User: The target is a phage tail assembly protein from Halomonas: MDEHGTPEYLTYSGDGHCDIELDRMVTLASGVEVGALRMREPTVEDQVRHDEAKGSEAAKEIATMAHLCEMSPDDIKRLPLKSYKRLQEAYQGFLL
The starting binder is a nanobody, numbered sequentially along its chain: EVQLVESGGGLVQAGGSLRLSCVASGIDVSKTQLAWYRQPPGNERDWVATIFRKKIFYADSVKGRFTVSRDNAKNTLYLQMNSLEPEDTATYYCWDYTDKIWGQGTLVTVSS

Computed backbone of the complex, before any changes:
């Protein structure tokens, strides 16, 4: 945690993004290796898209995370759960 | 416009060392997820190492032999390659994950 209560692996920028450091490298479906992900700030349109989507709450959340990180839902599903929890924390940080 | 320009490749004997440079423009290397990849002749591109802020990750095949560093004043990423082996022969590329930009590559040939 830094002095503001933000985990050290999250960095919010002034341009409306959060960089999320991972604890290990992750291979995306494209074959690209990543050690950090980038999430844009959710908008009302993103919330409407989520609310209108079909499927389980888990499937809808995964689709939302994929959209915000410019990843596929399959890429999100392949993440270690520890990495996925960091995405959830990043999302919550935008809502404060 | 984002550009990455690699240099420092060449011919070296097994056991030798080389330092590769990747000079960046249009981004800040201290805040960007950058990586080294290599493509051996006739093979697929392989991941070598990734740096983002304070974290550096290495492929198992190069761990302990290769070191990534950067010089923020020169906006340059380095790859120090020690104890080179013939299987390290490849074209080495710098990669910017955010902008999806590759450099043009620099050829490293390790002779036995």
């Amino acid at each position: 945690m830094d002095e503001h209560g933000t985990p050290e692996y999250l960095t919010y920028s002034g341009d409306g993004h959060c960089d999320i450091e991972l604890d290990r490298m992750v291979t995306l479906a494209s074959g690209v290796e990543v050690g950090a992900l980038r999430m844009r700030e959710p908008t009302v349109e993103d919330q409407v898209r989520h609310d209108e989507a079909k499927g389980s709450e888990a499937a809808k959340e995964i689709a939302t995370m994929a959209h915000l990180c410019e990843m596929s839902p399959d890429d999100i599903k392949r993440l270690p759960l520890k990495s996925y929890k960091r995405l959830q924390e990043a999302y919550q940080g935008f809502l404060l | 416009e984002v550009q990455l320009v690699e240099s420092g490749g060449g011919l070296v004997q097994a056991g030798g060392s080389l330092r590769l440079s990747c000079v960046a423009s249009g981004i800040d290397v201290s805040k960007t997820q950058l990586a080294w990849y290599r493509q051996p002749p006739g093979n697929e591109r392989d991941w070598v190492a990734t740096i983002f802020r304070k974290k550096i990750f290495y492929a198992d095949s190069v761990k302990g032999r290769f070191t990534v560093s950067r010089d923020n004043a020169k906006n340059t990423l380095y790859l120090q390659m020690n104890s080179l082996e013939p299987e390290d022969t490849a074209t080495y590329y710098c990669w910017d994950y955010t902008d999806k930009i590759w450099g043009q590559g620099t050829l490293v040939t390790v002779s036995s």
Where does it sit?

Expert: It is modelled against the target strands carrying T11, D19, E21 and the stretch from E33 to R38, plus the loop containing M25. Binder Q33 and Y37 hydrogen-bond to the target backbone, while binder W47, T50 and F57 gather around target M25. All structures and outcomes here are computed, with each verdict resting on a predicted interface score rather than an experiment. Each candidate is compared with the reference, the best design so far.

User: What does R53Y do in the binder's CDR2?

Expert: It scores far below the starting design. Binder R53 rests against target T11 and forms a salt bridge with D19, whereas the tyrosine version has no reliable placement. In this background, a positive charge probably helps position the loop beside the target's acidic residues.

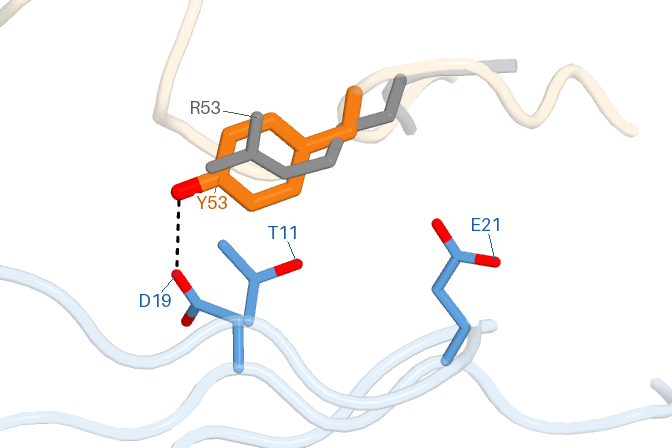
R53Y is shown with the old side chain in gray, the new one in orange, and target T11, D19 and E21 in blue. Dashes in these pictures mark polar contacts in a single prediction; the description keeps to bonds found in a majority of the models.

User: How about F52Y+R53V+K55W+Y97V?

Expert: This candidate is far inferior by the score. In the reference, binder F52 lies against target D19, E21 and A36, R53 pairs with target D19, K55 grazes target E21 to D23, and Y97 meets target L28 and V34. With all four replaced, the pose is uncertain, and no single substitution can be blamed.

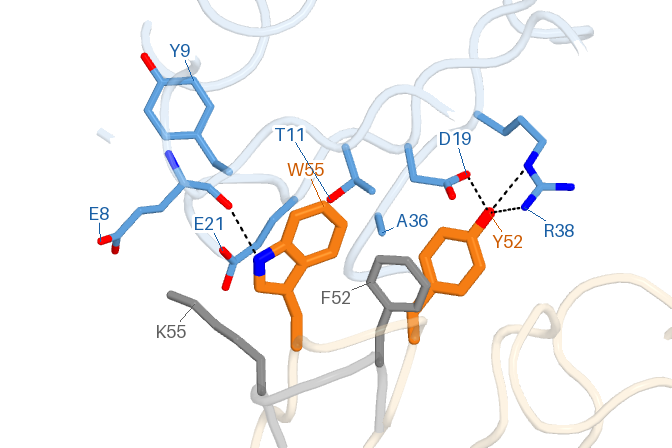
K55W and F52Y appear with target residues including D19, E21 and A36.

User: And F52L+R53Y+F57I+Y97K?

Expert: It is predicted to impair binding severely. The binder gives up its salt bridge to target D19, along with aromatic rings that cover target A36, M25 and V34. No dependable pose emerges to show what the replacements do.

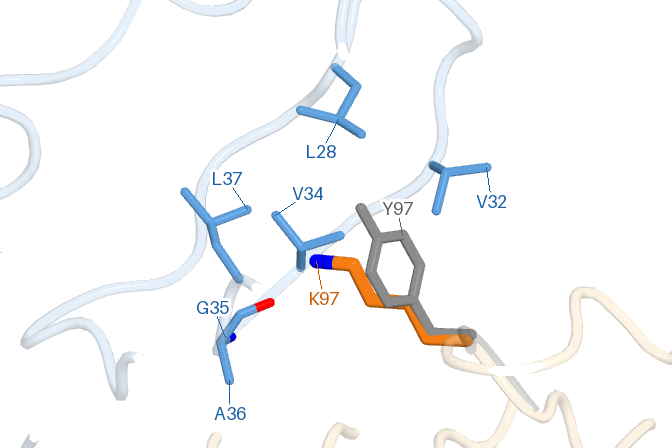
Y97K is overlaid on the earlier pose near target L28, V32 and V34.

User: What happens with D99S in CDR3?

Expert: It scores above the starting design and becomes the reference. Neither side chain has a steady target contact, so the effect seems indirect. Binder R53 leaves target T11 and D19 for a salt bridge with E21, binder K55 also pairs with E21, and binder Y37 gains packing against target V32. Removing a negative charge may suit this acidic surface.

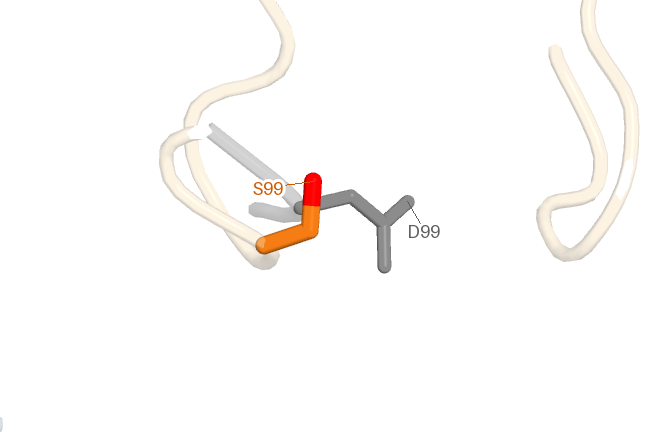
D99S is shown with no target residue close enough to draw.

User: With S99 in place, what about Y97S+T98F?

Expert: The pair is predicted to improve binding and is carried forward. Binder Y97 touches target V34 and L37 and bonds to the R38 backbone, while serine only brushes V34. Next door, T98 hardly reaches target R38, but phenylalanine spreads across D19, A36, L37 and R38. Binder K31 and K100 gain backbone hydrogen bonds involving target R38 and E70 respectively, and binder Q33 settles against target G35. The new ring plausibly outweighs the lost one, though neither substitution is isolated.

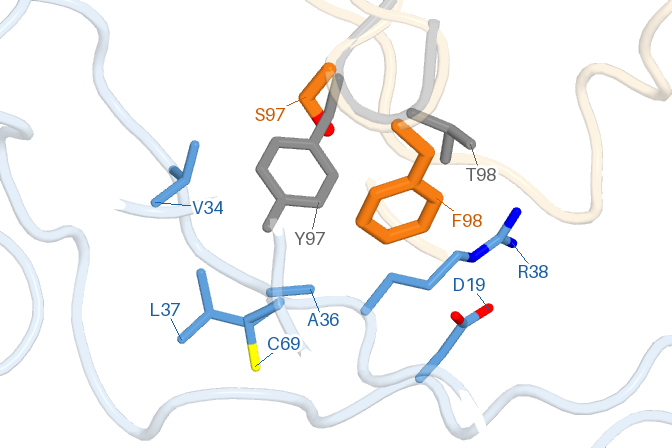
T98F and Y97S appear with target D19, V34, A36, L37 and R38.

User: How does F52K+W95I fare?

Expert: It falls far below the reference in score. Binder F52 covers target D19, E21 and A36, and W95 in CDR3 covers target V32 and V34. The candidate cannot be placed confidently, perhaps because flexible lysine and smaller isoleucine together fail to replace those broad surfaces.

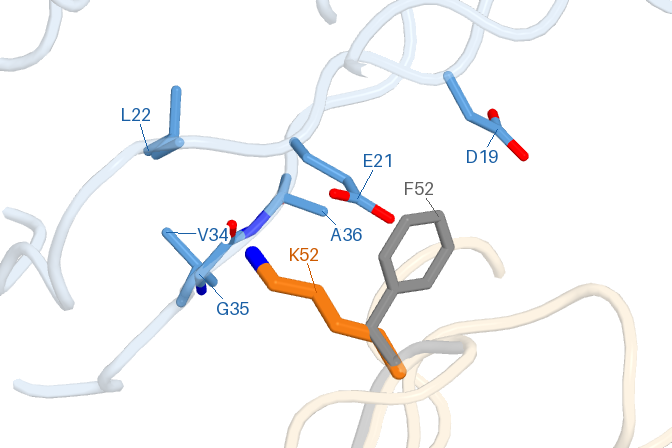
F52K is overlaid on the earlier pose beside target D19, E21 and A36.

User: What about T32V+F98Y?

Expert: By the score, it is greatly inferior. Binder position 32 in CDR1 has no steady contact either way. Y98 keeps target D19 and R38 but loses A36 and L37, suggesting that the added hydroxyl moves the ring off this nonpolar patch. A contribution from T32V cannot be excluded.

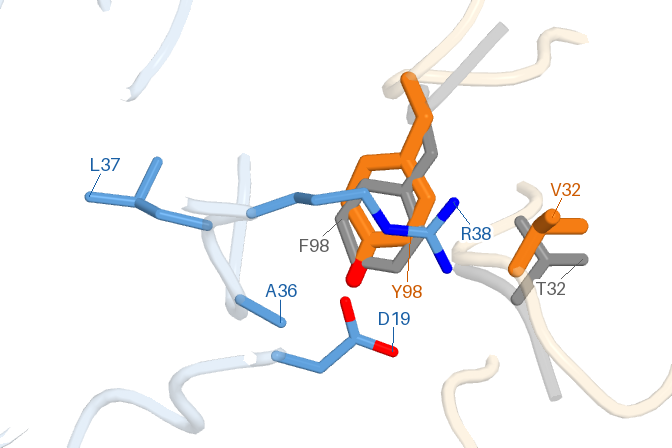
F98Y and T32V are shown with target D19, A36, L37 and R38.

User: What does D28T do in CDR1?

Expert: It scores about level with the reference and is not kept. Neither residue touches the target consistently, and removing a negative charge here brings no evident benefit.

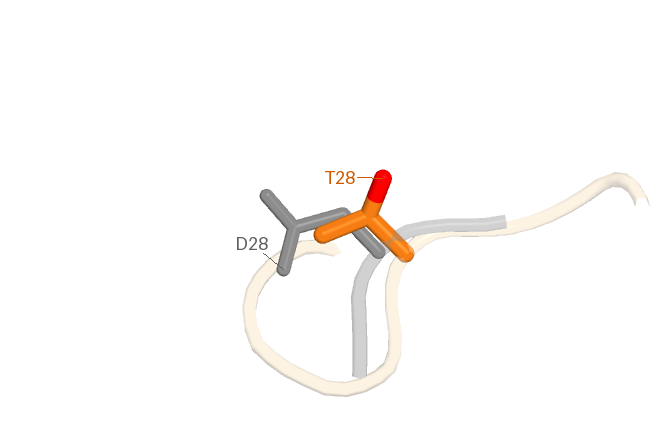
D28T is shown with no target residue within drawing range.

User: And R53Y+F57Y+F98W+K100V?

Expert: This set is predicted to impair binding. Binder Y53 replaces arginine's hydrogen bond to target T11 with packing there and a hydrogen bond to D19. Y57 still meets target M25, and W98 keeps phenylalanine's partners. However, V100 loses the bond to the target E70 backbone, binder K31 loses its bond to target R38, and Q33 no longer packs against target G35. These losses may add up.

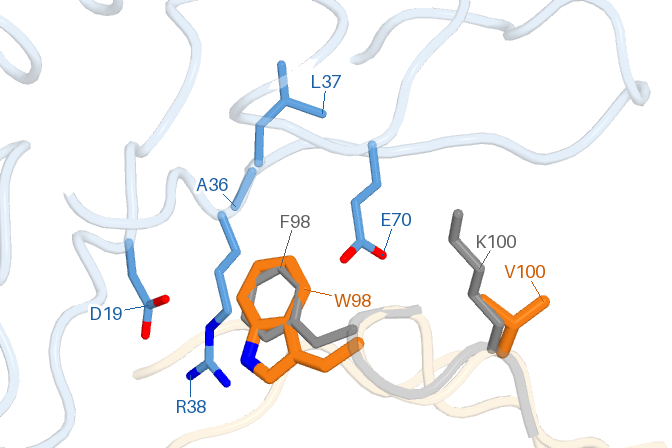
F98W and K100V appear with target D19, A36, L37, R38 and E70.

User: What does F98D do alone?

Expert: It scores far below the reference. Aspartate forms a salt bridge with target R38 but gives up the ring's contacts with D19, A36 and L37. Binder R53 keeps only packing at target T11, and K100 loses its bond to target E70. Broad coverage appears to be worth more here than a charge pair.

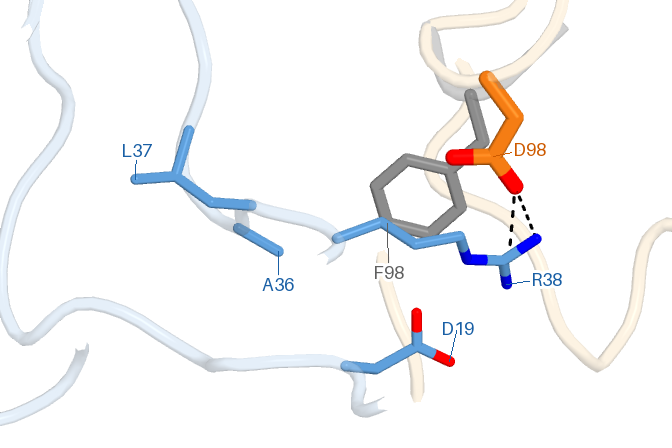
F98D is shown beside target D19, A36, L37 and R38.

User: How about Q33I in CDR1?

Expert: It is predicted to impair binding greatly. Binder Q33 lies along target V34, G35 and A36 and hydrogen-bonds to the backbone of the last two. Isoleucine's side chain cannot make those bonds, which may be why no trustworthy pose remains.

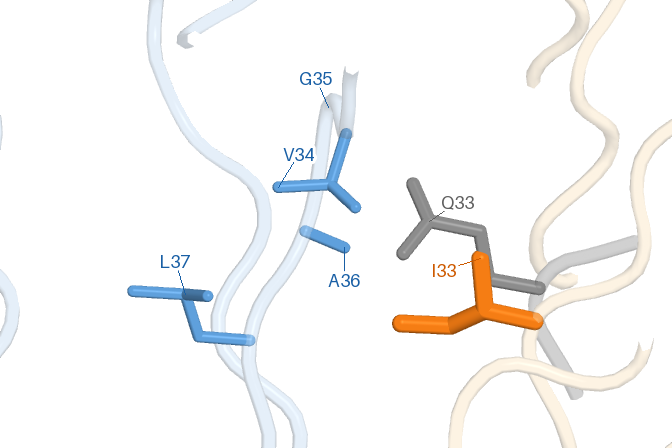
Q33I appears with target V34, G35, A36 and L37.

User: What comes of F52S+F98E?

Expert: The candidate is inferior by the score. Binder S52 hydrogen-bonds to target E21 and E98 forms a salt bridge with target R38, but both rings' contacts with target D19 and A36 disappear. Binder R53 trades its hydrogen bond to target T11 for packing and a D19 salt bridge, while K100 loses its bond to target E70. The new polar contacts seem to compensate only partly for the rings.

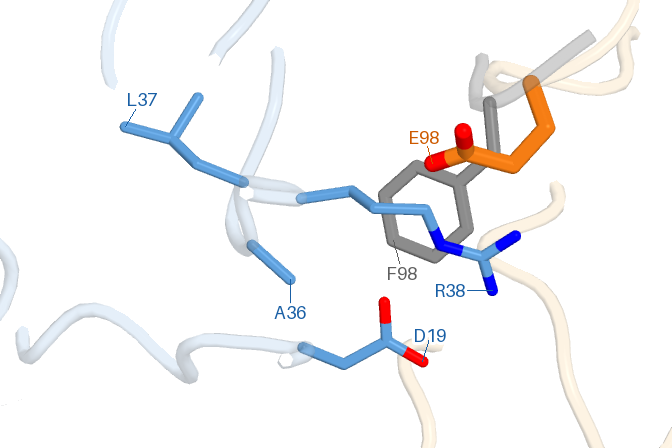
F98E is shown with target D19, A36, L37 and R38.

User: And Q33E?

Expert: The score is essentially unchanged, so the reference stays. Glutamate has nearly the shape of glutamine and keeps the same packing and the hydrogen bonds to the target G35 and A36 backbone. Binder F52 loses target D19 and K100 loses its bond to target E70, with no clear net cost.

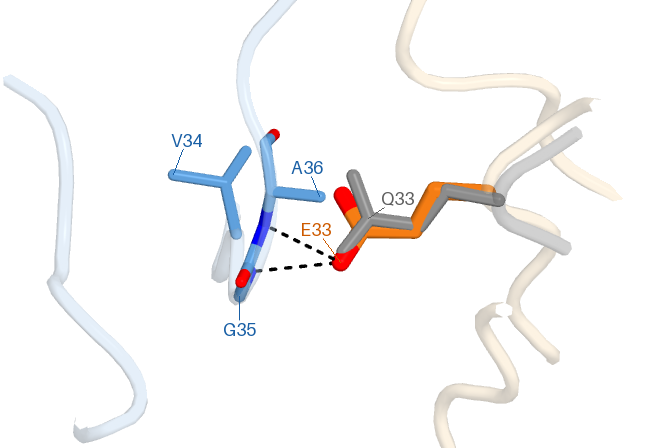
Q33E appears beside target V34, G35 and A36.

User: What about T32V+Q33E+K55R+F57I?

Expert: It is superior by the score, and all four substitutions enter the reference. Where binder K55 only grazes target E21, R55 lies against it, forms a salt bridge, and hydrogen-bonds to the backbone of target L22 and G35. Binder E33 preserves glutamine's contacts, I57 still meets target M25, and binder V32 just reaches target R38, while K100's bond to target E70 is lost. Arginine's ability to donate several hydrogen bonds is a plausible source of the gain, but this candidate does not isolate it.

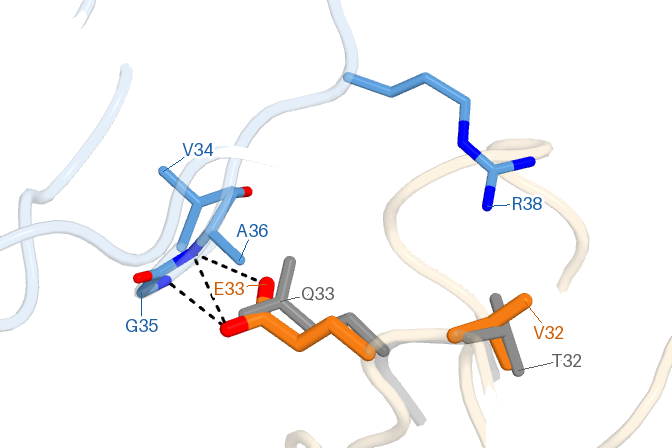
Q33E and T32V are shown with target V34, G35, A36 and R38.

User: From there, how does E33K+S97R do?

Expert: It scores far below the reference. Binder K33 lacks the oxygens that can accept hydrogen bonds from the target G35 and A36 backbone, and R97 adds bulk and charge where serine only skims target V34 and A36. Either could explain why the pose becomes uncertain.

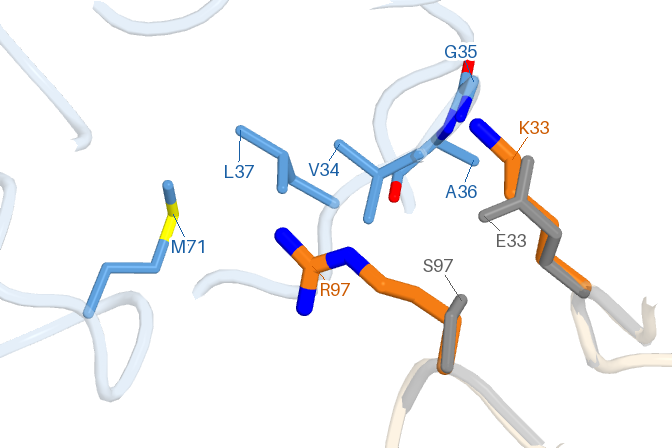
E33K and S97R are overlaid on the earlier pose near target V34, G35, A36 and L37.

User: What about E33M+T50F+R53H+K100A?

Expert: This combination is predicted to impair binding severely, and it has no reliable placement. It removes binder E33's backbone-bonding group, enlarges T50 against target M25, replaces the arginine bonded to target T11, and shortens a lysine that brushes target C69 and E70. Their effects cannot be separated.

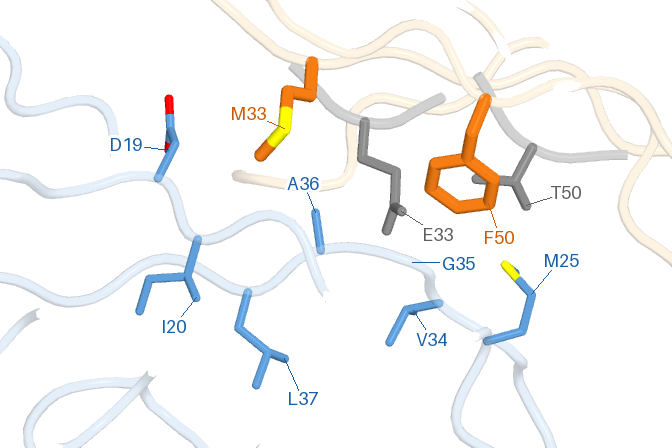
E33M and T50F appear with target residues including M25, V34, G35 and A36.

User: And E33F by itself?

Expert: It is far inferior by the score, with no dependable pose. Like isoleucine, phenylalanine has no side-chain oxygen to offer target G35 and A36. This supports the inference that binder position 33 needs a hydrogen-bond acceptor.

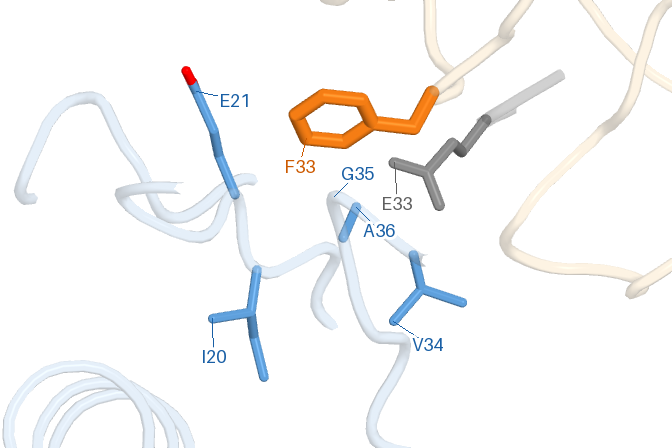
E33F is shown with target I20, E21, V34, G35 and A36.

User: How does F52K+S97F fare?

Expert: Its score lies far below the reference, and its placement is unresolved. Binder F52's packing against target E21 and A36 is removed, while a large ring replaces serine near target V34 and A36. Lost packing or crowding could be responsible. Both candidates containing F52K do poorly, but each has another substitution.

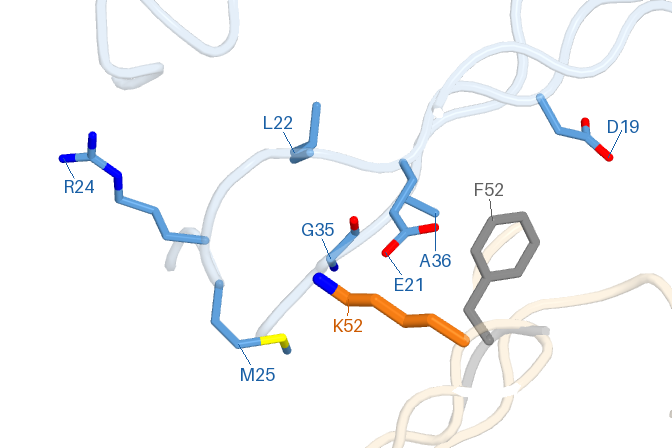
F52K is overlaid on the earlier pose among target D19, E21, G35 and A36.

User: What does R55T do?

Expert: It is predicted to impair binding. Threonine scarcely reaches target E21, and the salt bridge and the bonds to the target L22 and G35 backbone vanish. This single substitution shows that R55 contributes to the score, probably through both reach and charge.

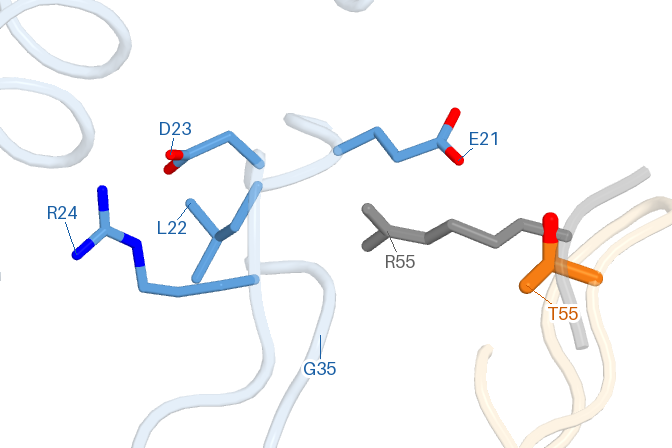
R55T appears with target E21, L22, D23, R24 and G35.

User: Which design is best overall?

Expert: It is the one carrying T32V+Q33E+K55R+F57I+Y97S+T98F+D99S, which scores far above the start and has a confidently predicted interface.
Its sequence is: EVQLVESGGGLVQAGGSLRLSCVASGIDVSKVELAWYRQPPGNERDWVATIFRKRIIYADSVKGRFTVSRDNAKNTLYLQMNSLEPEDTATYYCWDSFSKIWGQGTLVTVSS

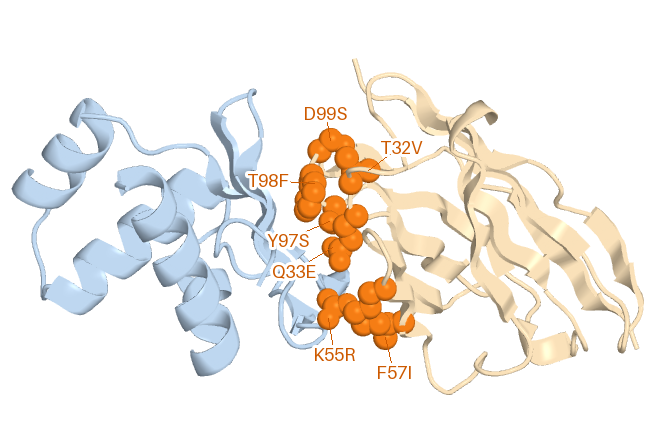
The whole final complex shows the target in pale blue and the binder in pale orange, with side chains that differ from the start as orange spheres.

User: What does this target want from a binder?

Expert: The predictions favor hydrogen bonds to its exposed backbone, flanked by aromatic packing. At binder position 33, glutamine or glutamate engages target G35 and A36. Phenylalanine at 98 covers target D19 and A36 to R38, with a small serine at 97 alongside. Arginine at 55 reaches both target E21 and nearby backbone, and serine is preferred to aspartate at 99.

Around these, the favored design keeps binder F52 over target E21 and A36, and R53 by target T11. Binder W47, T50 and I57 surround target M25, while Y37, W95 and W102 meet target V32. Apart from R53, none of these surrounding positions is tested alone.

The predictions argue against hydrophobic residues at binder position 33, a short side chain at 55, and trading the ring at 98 for a salt bridge. More tentatively, they discourage lysine at 33 or 52, tyrosine at 53 or 98, and replacing S97 with something bulky once F98 is present.